# Fitting an antibody to a thioredoxin family protein

How does an antibody grip a surface where oily side chains lie among charges of both signs? This site on a cyanobacterial thioredoxin family protein poses that problem: covering hydrophobic groups is favorable, but taking water from a nearby charge is costly unless a partner replaces it.

Target sequence: MRQNRLILFSRAGCCLCEGLEARLRKLALEHLTPPLTLSVIDIDGADVTSEENARYSLEIPVLFIELKSPVRRFELPRVSPRLTEEGLLNWLKKNLQEKMERI

Starting antibody Fv: VH: QVQLVQSGAEVKKPGASVKVSCKGSGYTFTFYLMHWVRQAPGQRLEWIGEIDPEDGDAKYNQKFKGRVTLTVDISASTAYMELSSLRSEDTAVYYCARDDIVTNGFIWGQGTLVTVSS VL: DVVMTQSPLSLPVTPGEPASISCRSSQSLLFSDDYSFLNWYLQKPGQSPQLLIYGASNRFSGVPDRFSGSGSGTDFTLKISRVEAEDVGVYYCMQNLGYPFTFGQGTKVEIK

Modelled complex:
Amino acid sequence: MRQNRLILFSRAGCCLCEGLEARLRKLALEHLTPPLTLSVIDIDGADVTSEENARYSLEIPVLFIELKSPVRRFELPRVSPRLTEEGLLNWLKKNLQEKMERI
Amino acid sequence: QVQLVQSGAEVKKPGASVKVSCKGSGYTFTFYLMHWVRQAPGQRLEWIGEIDPEDGDAKYNQKFKGRVTLTVDISASTAYMELSSLRSEDTAVYYCARDDIVTNGFIWGQGTLVTVSS
Amino acid sequence: DVVMTQSPLSLPVTPGEPASISCRSSQSLLFSDDYSFLNWYLQKPGQSPQLLIYGASNRFSGVPDRFSGSGSGTDFTLKISRVEAEDVGVYYCMQNLGYPFTFGQGTKVEIK
Repeated sequence: MRQNRLILFSRAGCCLCEGLEARLRKLALEHLTPPLTLSVIDIDGADVTSEENARYSLEIPVLFIELKSPVRRFELPRVSPRLTEEGLLNWLKKNLQEKMERI
Repeated sequence: QVQLVQSGAEVKKPGASVKVSCKGSGYTFTFYLMHWVRQAPGQRLEWIGEIDPEDGDAKYNQKFKGRVTLTVDISASTAYMELSSLRSEDTAVYYCARDDIVTNGFIWGQGTLVTVSS
Repeated sequence: DVVMTQSPLSLPVTPGEPASISCRSSQSLLFSDDYSFLNWYLQKPGQSPQLLIYGASNRFSGVPDRFSGSGSGTDFTLKISRVEAEDVGVYYCMQNLGYPFTFGQGTKVEIK
């Protein structure tokens, strides 16, 4: 079955990125509507163009939602580093719900 | 650098099948869908379908009603498009294309000319 | 299927002059009221298509600033402020909001 993704643009040594990644991995993302799988992409890696790096490299961590069938991606607001795990989950649910309602 | 390298040109007779390969390199093959698009001479681009390399799930343009099969070989980082029951109208350049996260756009292979003639 | 209609289909231009290409979709391409799933591609003679504009108005990396895209929903425009010889080819709009993904007929831009 196809999986929708939560995509995190990150960089090694970025403390905010690593902290967010660790919290995201503790969440039951599969229980979201729609269910999500975490994917972490290096902002400096080959999967990211130089212009896309220039656009986001100073703003990481950055989150995208990827919906499958068909693939559609949208950027989420910047997340507060002060959210608890429960707060982060509720924040994700809210942003997903808002986007899905506008479809 | 992301690269998509396709197999070479093919000449086929009506009723035959063709299988075009597309090798992806310079990226994590299973993270991105692979699309197939064709262009007959003088005609618009036409989306054939897409395949998710992670699980092999494919979606097809109904125009091709069971004549097209998309597959992947993850270990070879290669996608395949097989088109059966070829007709002269299937003469076209066939492209593979990977989607892109930030743009939601395509990064295209070089194309494979398939010629169907008696 | 979402029908994509381009105008004009042939566009002879004089170098240094502006060019404008229209694309209309039979259905809205808006996702969540703020992003249109409309891309513009250029296919130069003998080449694969290359991305110019994504999300109706965003220039892709390395695309000169003489290219601009505008529009939302169902009506879109690609403009070239000063056409150069390297800009010749066929321009396509494409939607990828819904299956099947569909392209416009193409607009052939050529130097007259």

Every structure and binding outcome here is a computed prediction, not a measurement. H: and L: mark the antibody's heavy and light chains, and unprefixed residues belong to the target. Numbering is sequential along each chain.

At the start, CDR-H3 reaches the strand residues Ile7, Phe9 and Arg73 and the helix bearing Glu52. The light chain meets Pro70 in a loop and Lys99 and Arg102 on another helix. Each variant is built from, and compared with, the best design so far.

## L:Tyr54Arg + L:Leu97Arg

Q: Is L:Tyr54Arg + L:Leu97Arg deleterious to binding?

A: Yes, it is predicted to be severely deleterious, and the starting design stays. Framework residue L:Tyr54 hydrogen-bonds to Arg55, while L:Leu97 in CDR-L3 grazes Pro70 and Arg72. The variant cannot be placed reliably, but adding positive charges near target arginines plausibly causes repulsion.

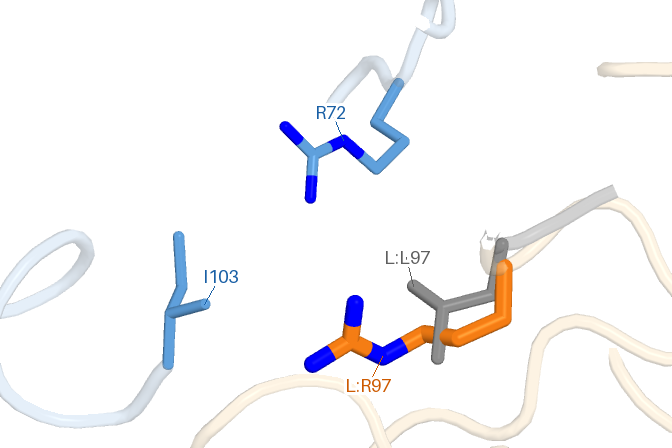
L:Leu97Arg is overlaid on the earlier pose near Arg72 and Ile103, with the old side chain gray, the new one orange and target residues blue. Each close-up shows one of several predicted models, with close polar atoms joined by dashes; some don't hold up in repeat predictions, and the text doesn't count them.

## H:Asp99Pro + H:Val102Leu

Q: After H:Asp99Pro + H:Val102Leu, does the antibody bind more or less avidly?

A: Less avidly, the prediction suggests, so neither change is kept. In CDR-H3, H:Asp99 forms a salt bridge with Arg73, and H:Val102 rests against Glu52 and Tyr56. The new arrangement is uncertain; proline may distort the loop, or leucine may crowd the helix.

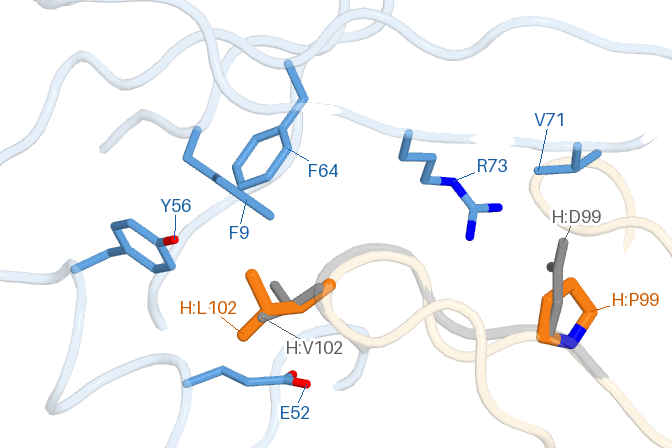
H:Asp99Pro + H:Val102Leu is overlaid on the earlier pose near Glu52, Tyr56 and Arg73.

## H:Ile101Glu + H:Val102Asn

Q: Which direction does affinity move with H:Ile101Glu + H:Val102Asn?

A: Predicted affinity moves sharply downward, and the pair is dropped. H:Ile101 covers Ile7, Phe9 and Arg73, forming a hydrophobic loop tip with H:Val102. No dependable structure emerges, but burying a carboxylate and an amide here would probably cost hydration with little return.

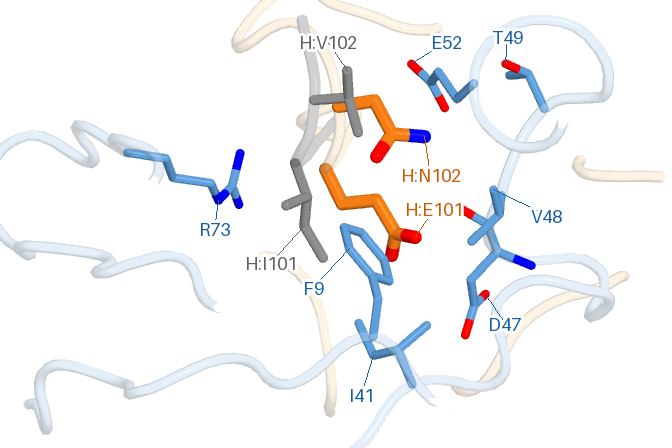
H:Ile101Glu + H:Val102Asn is overlaid on the earlier pose near Phe9, Glu52 and Arg73.

## H:Leu33Glu + H:Asp100Glu

Q: Does the H:Leu33Glu + H:Asp100Glu variant bind less well than the best design so far?

A: No, it is predicted to bind far better, and both changes carry forward. In CDR-H1, H:Glu33 preserves leucine's contact with Val71 and adds a salt bridge to Lys68. In CDR-H3, H:Glu100 keeps its backbone hydrogen bond to Arg73, while the longer side chain hydrogen-bonds to Thr49 and lies against Thr49 and Glu52, despite the nearby negative charges of Glu51 and Glu52. Either change could supply the gain.

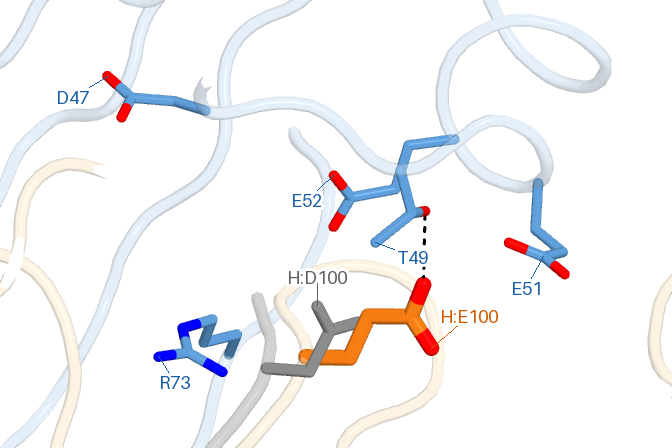
H:Asp100Glu is shown with Thr49, Glu51, Glu52 and Arg73.

## H:Thr28Gln + L:Phe101Val

Q: What's H:Thr28Gln + L:Phe101Val likely to do to binding?

A: It is expected to diminish it greatly, and is discarded. In CDR-H1, glutamine keeps the backbone hydrogen bond to Asp47 but replaces threonine's side-chain bond with simple packing. In CDR-L3, valine loses phenylalanine's contact with Pro70, probably for lack of reach. H:Glu100 also stops packing against Thr49.

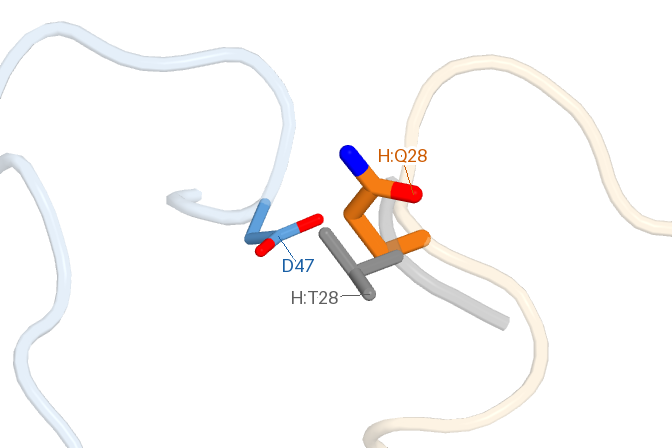
H:Thr28Gln is shown beside Asp47.

## H:Gly26Asn + H:Glu100Asp

Q: Does H:Gly26Asn + H:Glu100Asp strengthen the antibody's hold?

A: No, computed binding stays roughly where it was, and neither change is kept. Position H:26 in CDR-H1 only brushes Ala46 and Asp47 either way. H:Asp100 gives up Thr49, H:Ile101 loses a backbone bond to Glu52, and H:Phe31 gains contact with Ile41. Tolerance of this reversal suggests that H:Glu33 supplied much of the earlier gain, though the accompanying change prevents a clean test.

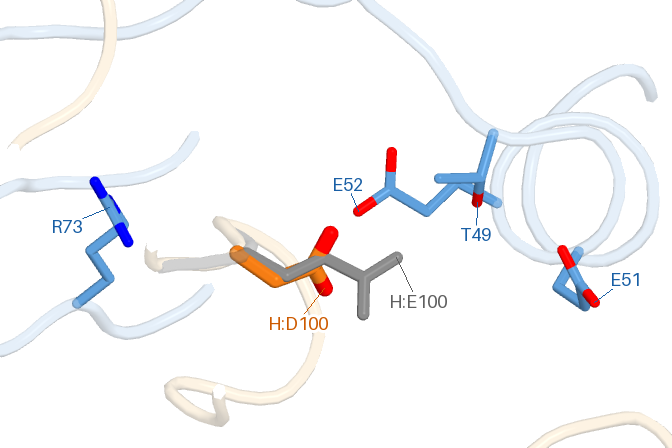
H:Glu100Asp is shown with Thr49, Glu52 and Arg73.

## L:Phe60Ala + L:Phe101Leu

Q: Is L:Phe60Ala + L:Phe101Leu deleterious to binding?

A: Yes, strongly so in the prediction, and the pair is dropped. Alanine in CDR-L2 loses contact with Glu51, leucine only skims Pro70, and H:Glu100 no longer packs against Thr49. Both variants lacking L:Phe101 fare badly, consistent with proline favoring a flat aromatic face, although neither isolates that change.

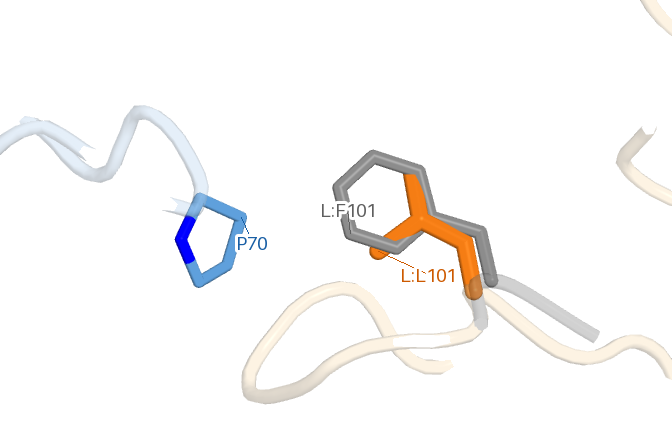
L:Phe101Leu is shown beside Pro70.

## H:Phe31Lys + H:Glu33Asp

Q: After H:Phe31Lys + H:Glu33Asp, does the antibody bind more or less avidly?

A: Apparently neither; modelled binding looks unchanged, so the best design so far stands. In CDR-H1, H:Lys31 shifts a backbone hydrogen bond from Arg5 to Arg2 and pairs with Asp47. H:Asp33 loses Val71 but bridges to Arg2 as well as Lys68, and H:Tyr32 settles against Asp47. Either acid seems workable at H:33.

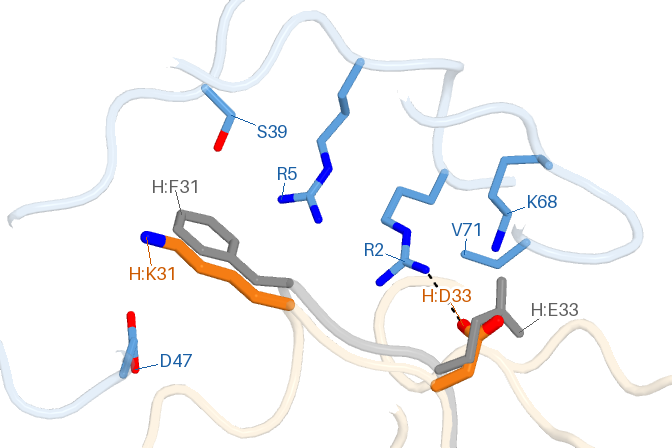
H:Phe31Lys + H:Glu33Asp is shown with Arg2, Arg5, Asp47, Lys68 and Val71.

## H:Asp57Asn + H:Asp99Ser

Q: Which direction does affinity move with H:Asp57Asn + H:Asp99Ser?

A: Predicted affinity stays about level, and neither change is adopted. Position H:57 in CDR-H2 loses only a glancing contact with Arg2. H:Ser99 replaces the salt bridge to Arg73 with a hydrogen bond. Neighboring acids may compensate, since H:Glu33 now pairs with Arg73 and H:Glu54 with Arg2.

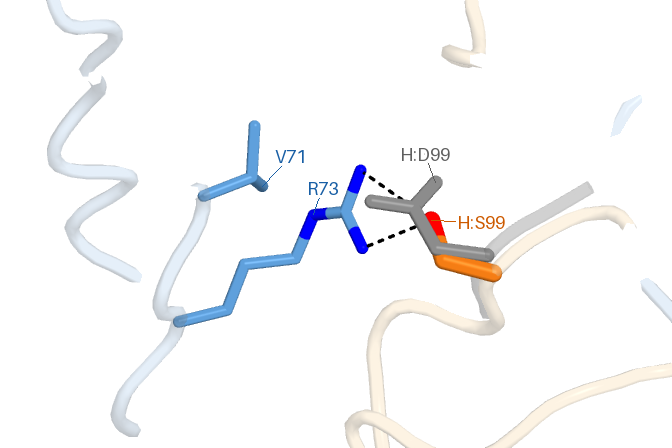
H:Asp99Ser is shown with Val71 and Arg73.

## H:Asp55Phe + L:Phe60Lys

Q: Does the H:Asp55Phe + L:Phe60Lys variant bind less well than the best design so far?

A: No, it is predicted to bind about as well, but is not kept. H:Phe55 in CDR-H2 lies against Met1 and Arg2, which aspartate scarcely reached. L:Lys60 maintains packing with Glu51, while L:Tyr54 loses its bond to Arg55. Gains and losses may cancel, or contact with a chain end may be worth little.

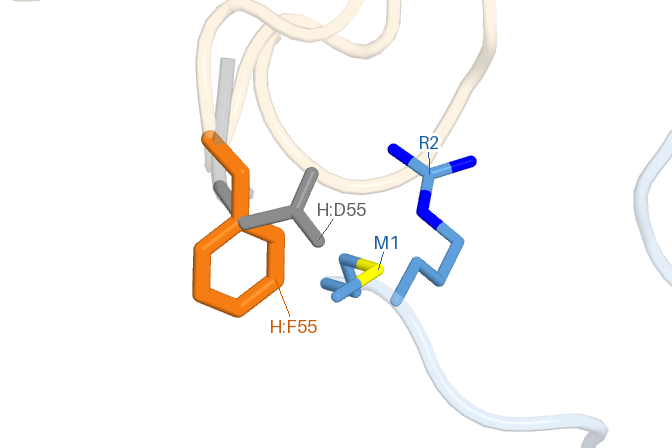
H:Asp55Phe is shown with Met1 and Arg2.

## H:Glu100Asp + L:Ser32Trp

Q: What's H:Glu100Asp + L:Ser32Trp likely to do to binding?

A: It is expected to diminish it, so both changes are dropped. L:Ser32 in CDR-L1 touches Lys99; tryptophan spreads across Leu67, Phe74, Lys99 and Arg102 and hydrogen-bonds to the Lys99 backbone. H:Asp100 again loses Thr49. Because that loss was tolerated earlier, suspicion falls on the bulky tryptophan, though its added contacts do not explain the decline.

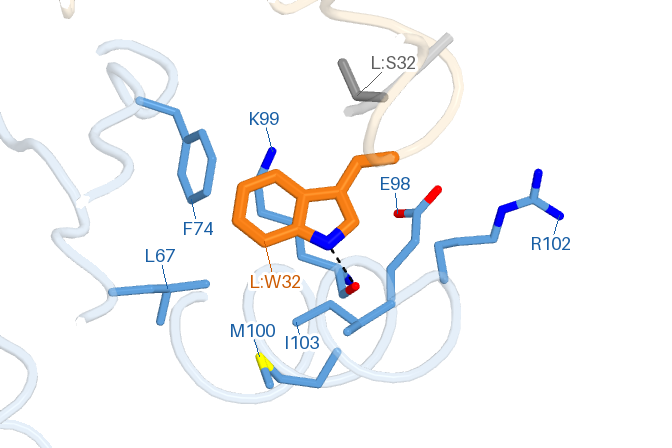
L:Ser32Trp is shown with Leu67, Phe74, Lys99 and Arg102.

## H:Glu100Asp + L:Tyr54Leu

Q: Does H:Glu100Asp + L:Tyr54Leu strengthen the antibody's hold?

A: No, computed binding gets much weaker, and the variant is set aside. Its placement is unreliable, but leucine lacks the hydroxyl that lets tyrosine hydrogen-bond to Arg55. Both replacements of L:Tyr54 accompany large losses. The bond itself disappeared harmlessly with H:Asp55Phe + L:Phe60Lys, however, so the ring's shape may matter more.

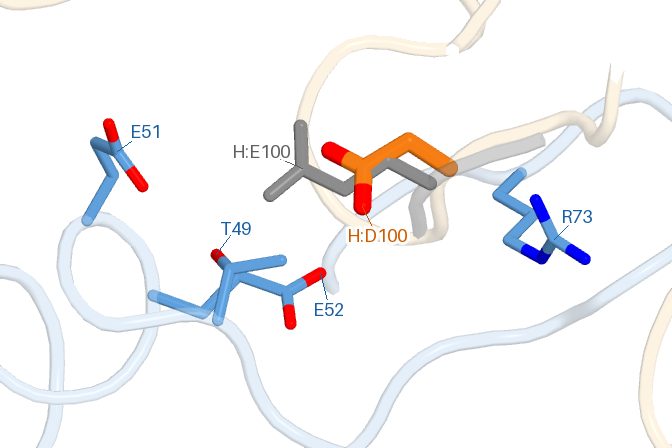
H:Glu100Asp is shown with Thr49, Glu51, Glu52 and Arg73.

## H:Phe31Tyr + H:Ile101Leu

Q: Is H:Phe31Tyr + H:Ile101Leu deleterious to binding?

A: Yes, it is predicted to be deleterious, and is not retained. H:Tyr31 moves its backbone bond from Arg5 to Arg2 and touches Asp47. H:Leu101 still covers Ile7, Phe9 and Arg73, but loses Phe64 and switches its backbone bond from Glu52 to Arg73. H:Asn104 loses its own bond to Arg73. Isoleucine's branching may seat this loop better.

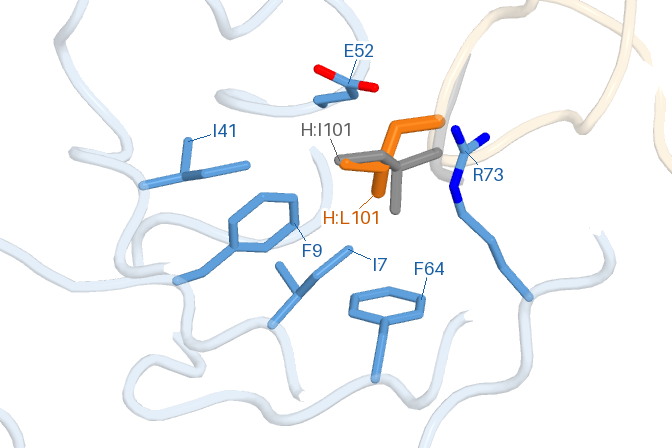
H:Ile101Leu is shown with Ile7, Phe9, Glu52, Phe64 and Arg73.

## H:Tyr32Phe + L:Ser32Asp

Q: After H:Tyr32Phe + L:Ser32Asp, does the antibody bind more or less avidly?

A: More avidly, the prediction suggests, and both changes carry forward. H:Phe32 in CDR-H1 trades tyrosine's hydrogen bond to the Asp47 backbone for packing against that residue. L:Asp32 turns simple contact with Lys99 into a salt bridge. A small acid plausibly suits this basic helix, but the two contributions cannot be separated.

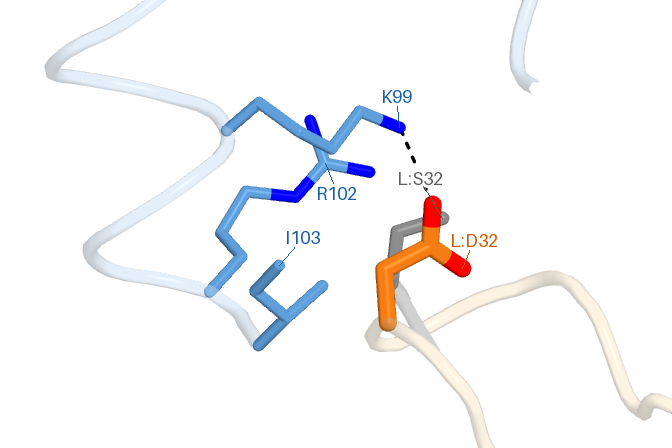
L:Ser32Asp is shown with Lys99, Arg102 and Ile103.

## L:Asp34Ser + L:Phe60His

Q: Which direction does affinity move with L:Asp34Ser + L:Phe60His?

A: Modelled affinity essentially stays put, as does the best design so far. Serine in CDR-L1 gives up a salt bridge to Arg102, while histidine preserves contact with Glu51. The bridge may be dispensable because L:Asp33 also pairs with Arg102 in the parent design.

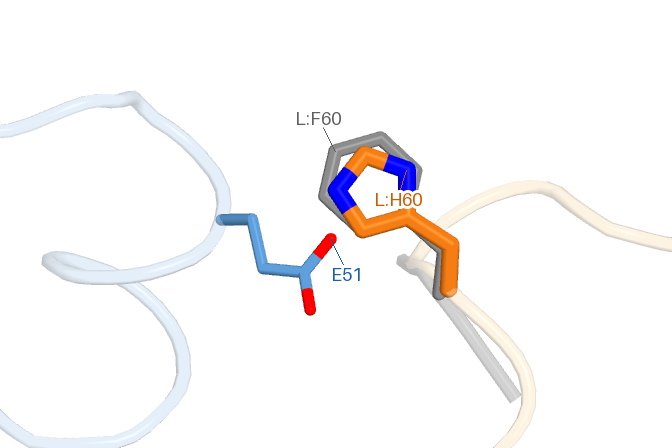
L:Phe60His is shown beside Glu51.

## H:Phe31Asn + L:Tyr99Leu

Q: Does the H:Phe31Asn + L:Tyr99Leu variant bind less well than the best design so far?

A: Yes, it is predicted to bind less well, and is dropped. H:Asn31 keeps the backbone bond to Arg2, loses that to Arg5, and hydrogen-bonds to Asp47 instead of packing there. In CDR-L3, leucine retains Pro70 but loses Ser69, and elsewhere L:Phe31 releases Arg72. New heavy-chain contacts with Arg2 and Arg73 apparently cannot offset the lost aromatic surface.

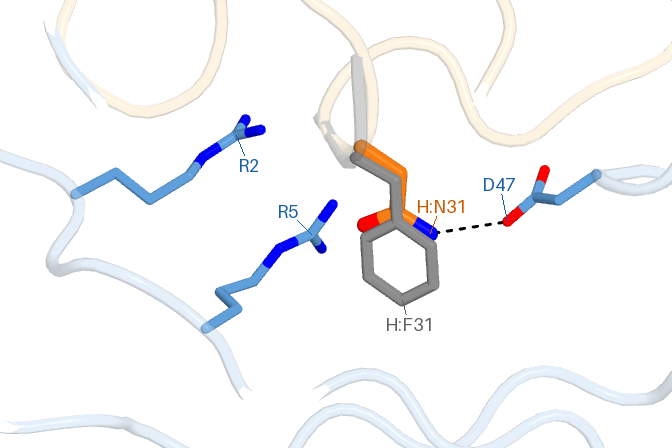
H:Phe31Asn is shown with Arg2, Arg5 and Asp47.

## H:Glu100Asn + L:Ser61Asp

Q: What's H:Glu100Asn + L:Ser61Asp likely to do to binding?

A: Little or nothing is expected, and neither change is kept. H:Asn100 retains the backbone bond to Arg73 but gives up contacts with Thr49 and Glu52, and H:Asn104 loses its bond to Arg73. Relief of repulsion near Glu52 may balance these losses. Position L:61 in CDR-L2 touches Glu51 either way.

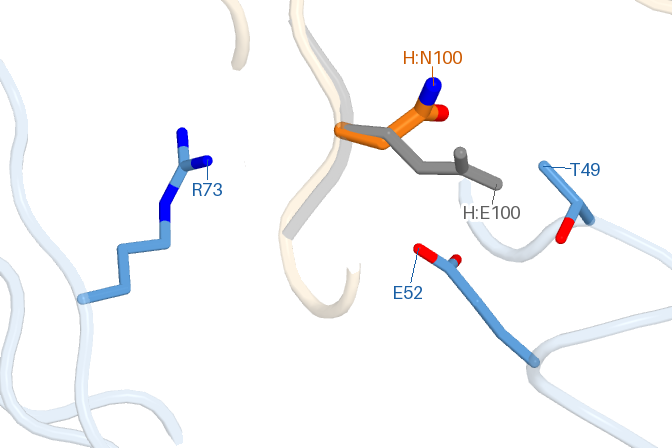
H:Glu100Asn is shown with Thr49, Glu52 and Arg73.

## H:Asp52Asn + L:Gly98Pro

Q: Does H:Asp52Asn + L:Gly98Pro strengthen the antibody's hold?

A: No, computed binding gets weaker, and the pair is discarded. In CDR-H2, neutral H:Asn52 still touches Arg2 but forfeits salt bridges to Arg2 and Lys68. In CDR-L3, proline loses glycine's faint contact with Pro70. Lost charge pairing or a constrained backbone could be responsible.

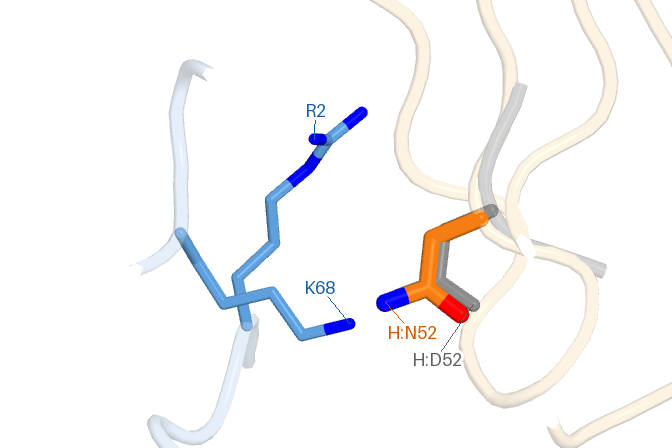
H:Asp52Asn is shown with Arg2 and Lys68.

## The resulting design

The best design overall carries H:Tyr32Phe + H:Leu33Glu + H:Asp100Glu + L:Ser32Asp. It is predicted to bind far better than the start, with a confidently modelled interface.

Final sequence: VH: QVQLVQSGAEVKKPGASVKVSCKGSGYTFTFFEMHWVRQAPGQRLEWIGEIDPEDGDAKYNQKFKGRVTLTVDISASTAYMELSSLRSEDTAVYYCARDEIVTNGFIWGQGTLVTVSS VL: DVVMTQSPLSLPVTPGEPASISCRSSQSLLFDDDYSFLNWYLQKPGQSPQLLIYGASNRFSGVPDRFSGSGSGTDFTLKISRVEAEDVGVYYCMQNLGYPFTFGQGTKVEIK

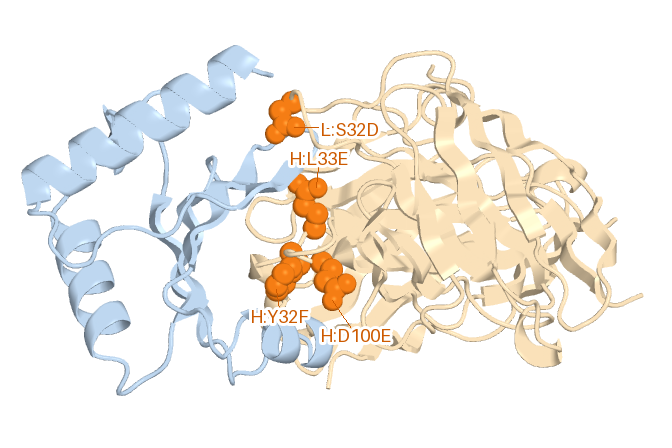
The final complex shows the target in pale blue, the antibody in pale orange and side chains that differ from the start as orange spheres.

## What this target wants

The predictions favor a closely fitted hydrophobic center with acids facing the target's basic residues, although paired changes make each assignment an inference. At the center, they favor branched H:Ile101 and H:Val102 over Ile7, Phe9 and Tyr56, supported by aromatic L:Tyr99 and L:Phe101 around Pro70 and L:Tyr54 beside Arg55.

Around that center, they favor acids at H:33 and H:52 facing Lys68 and Arg2, and aspartate at L:32 facing Lys99, which arrived together with phenylalanine at H:32. Positions H:100, L:34 and L:61 appear more forgiving, as does L:60 when it still reaches Glu51.

The predictions discourage polar residues at the CDR-H3 tip, arginines facing target arginines, smaller replacements for the aromatics at Pro70 and Arg55, and possibly prolines within the CDR3 loops or tryptophan at L:32. They favor matching shape and charge over simply adding contact.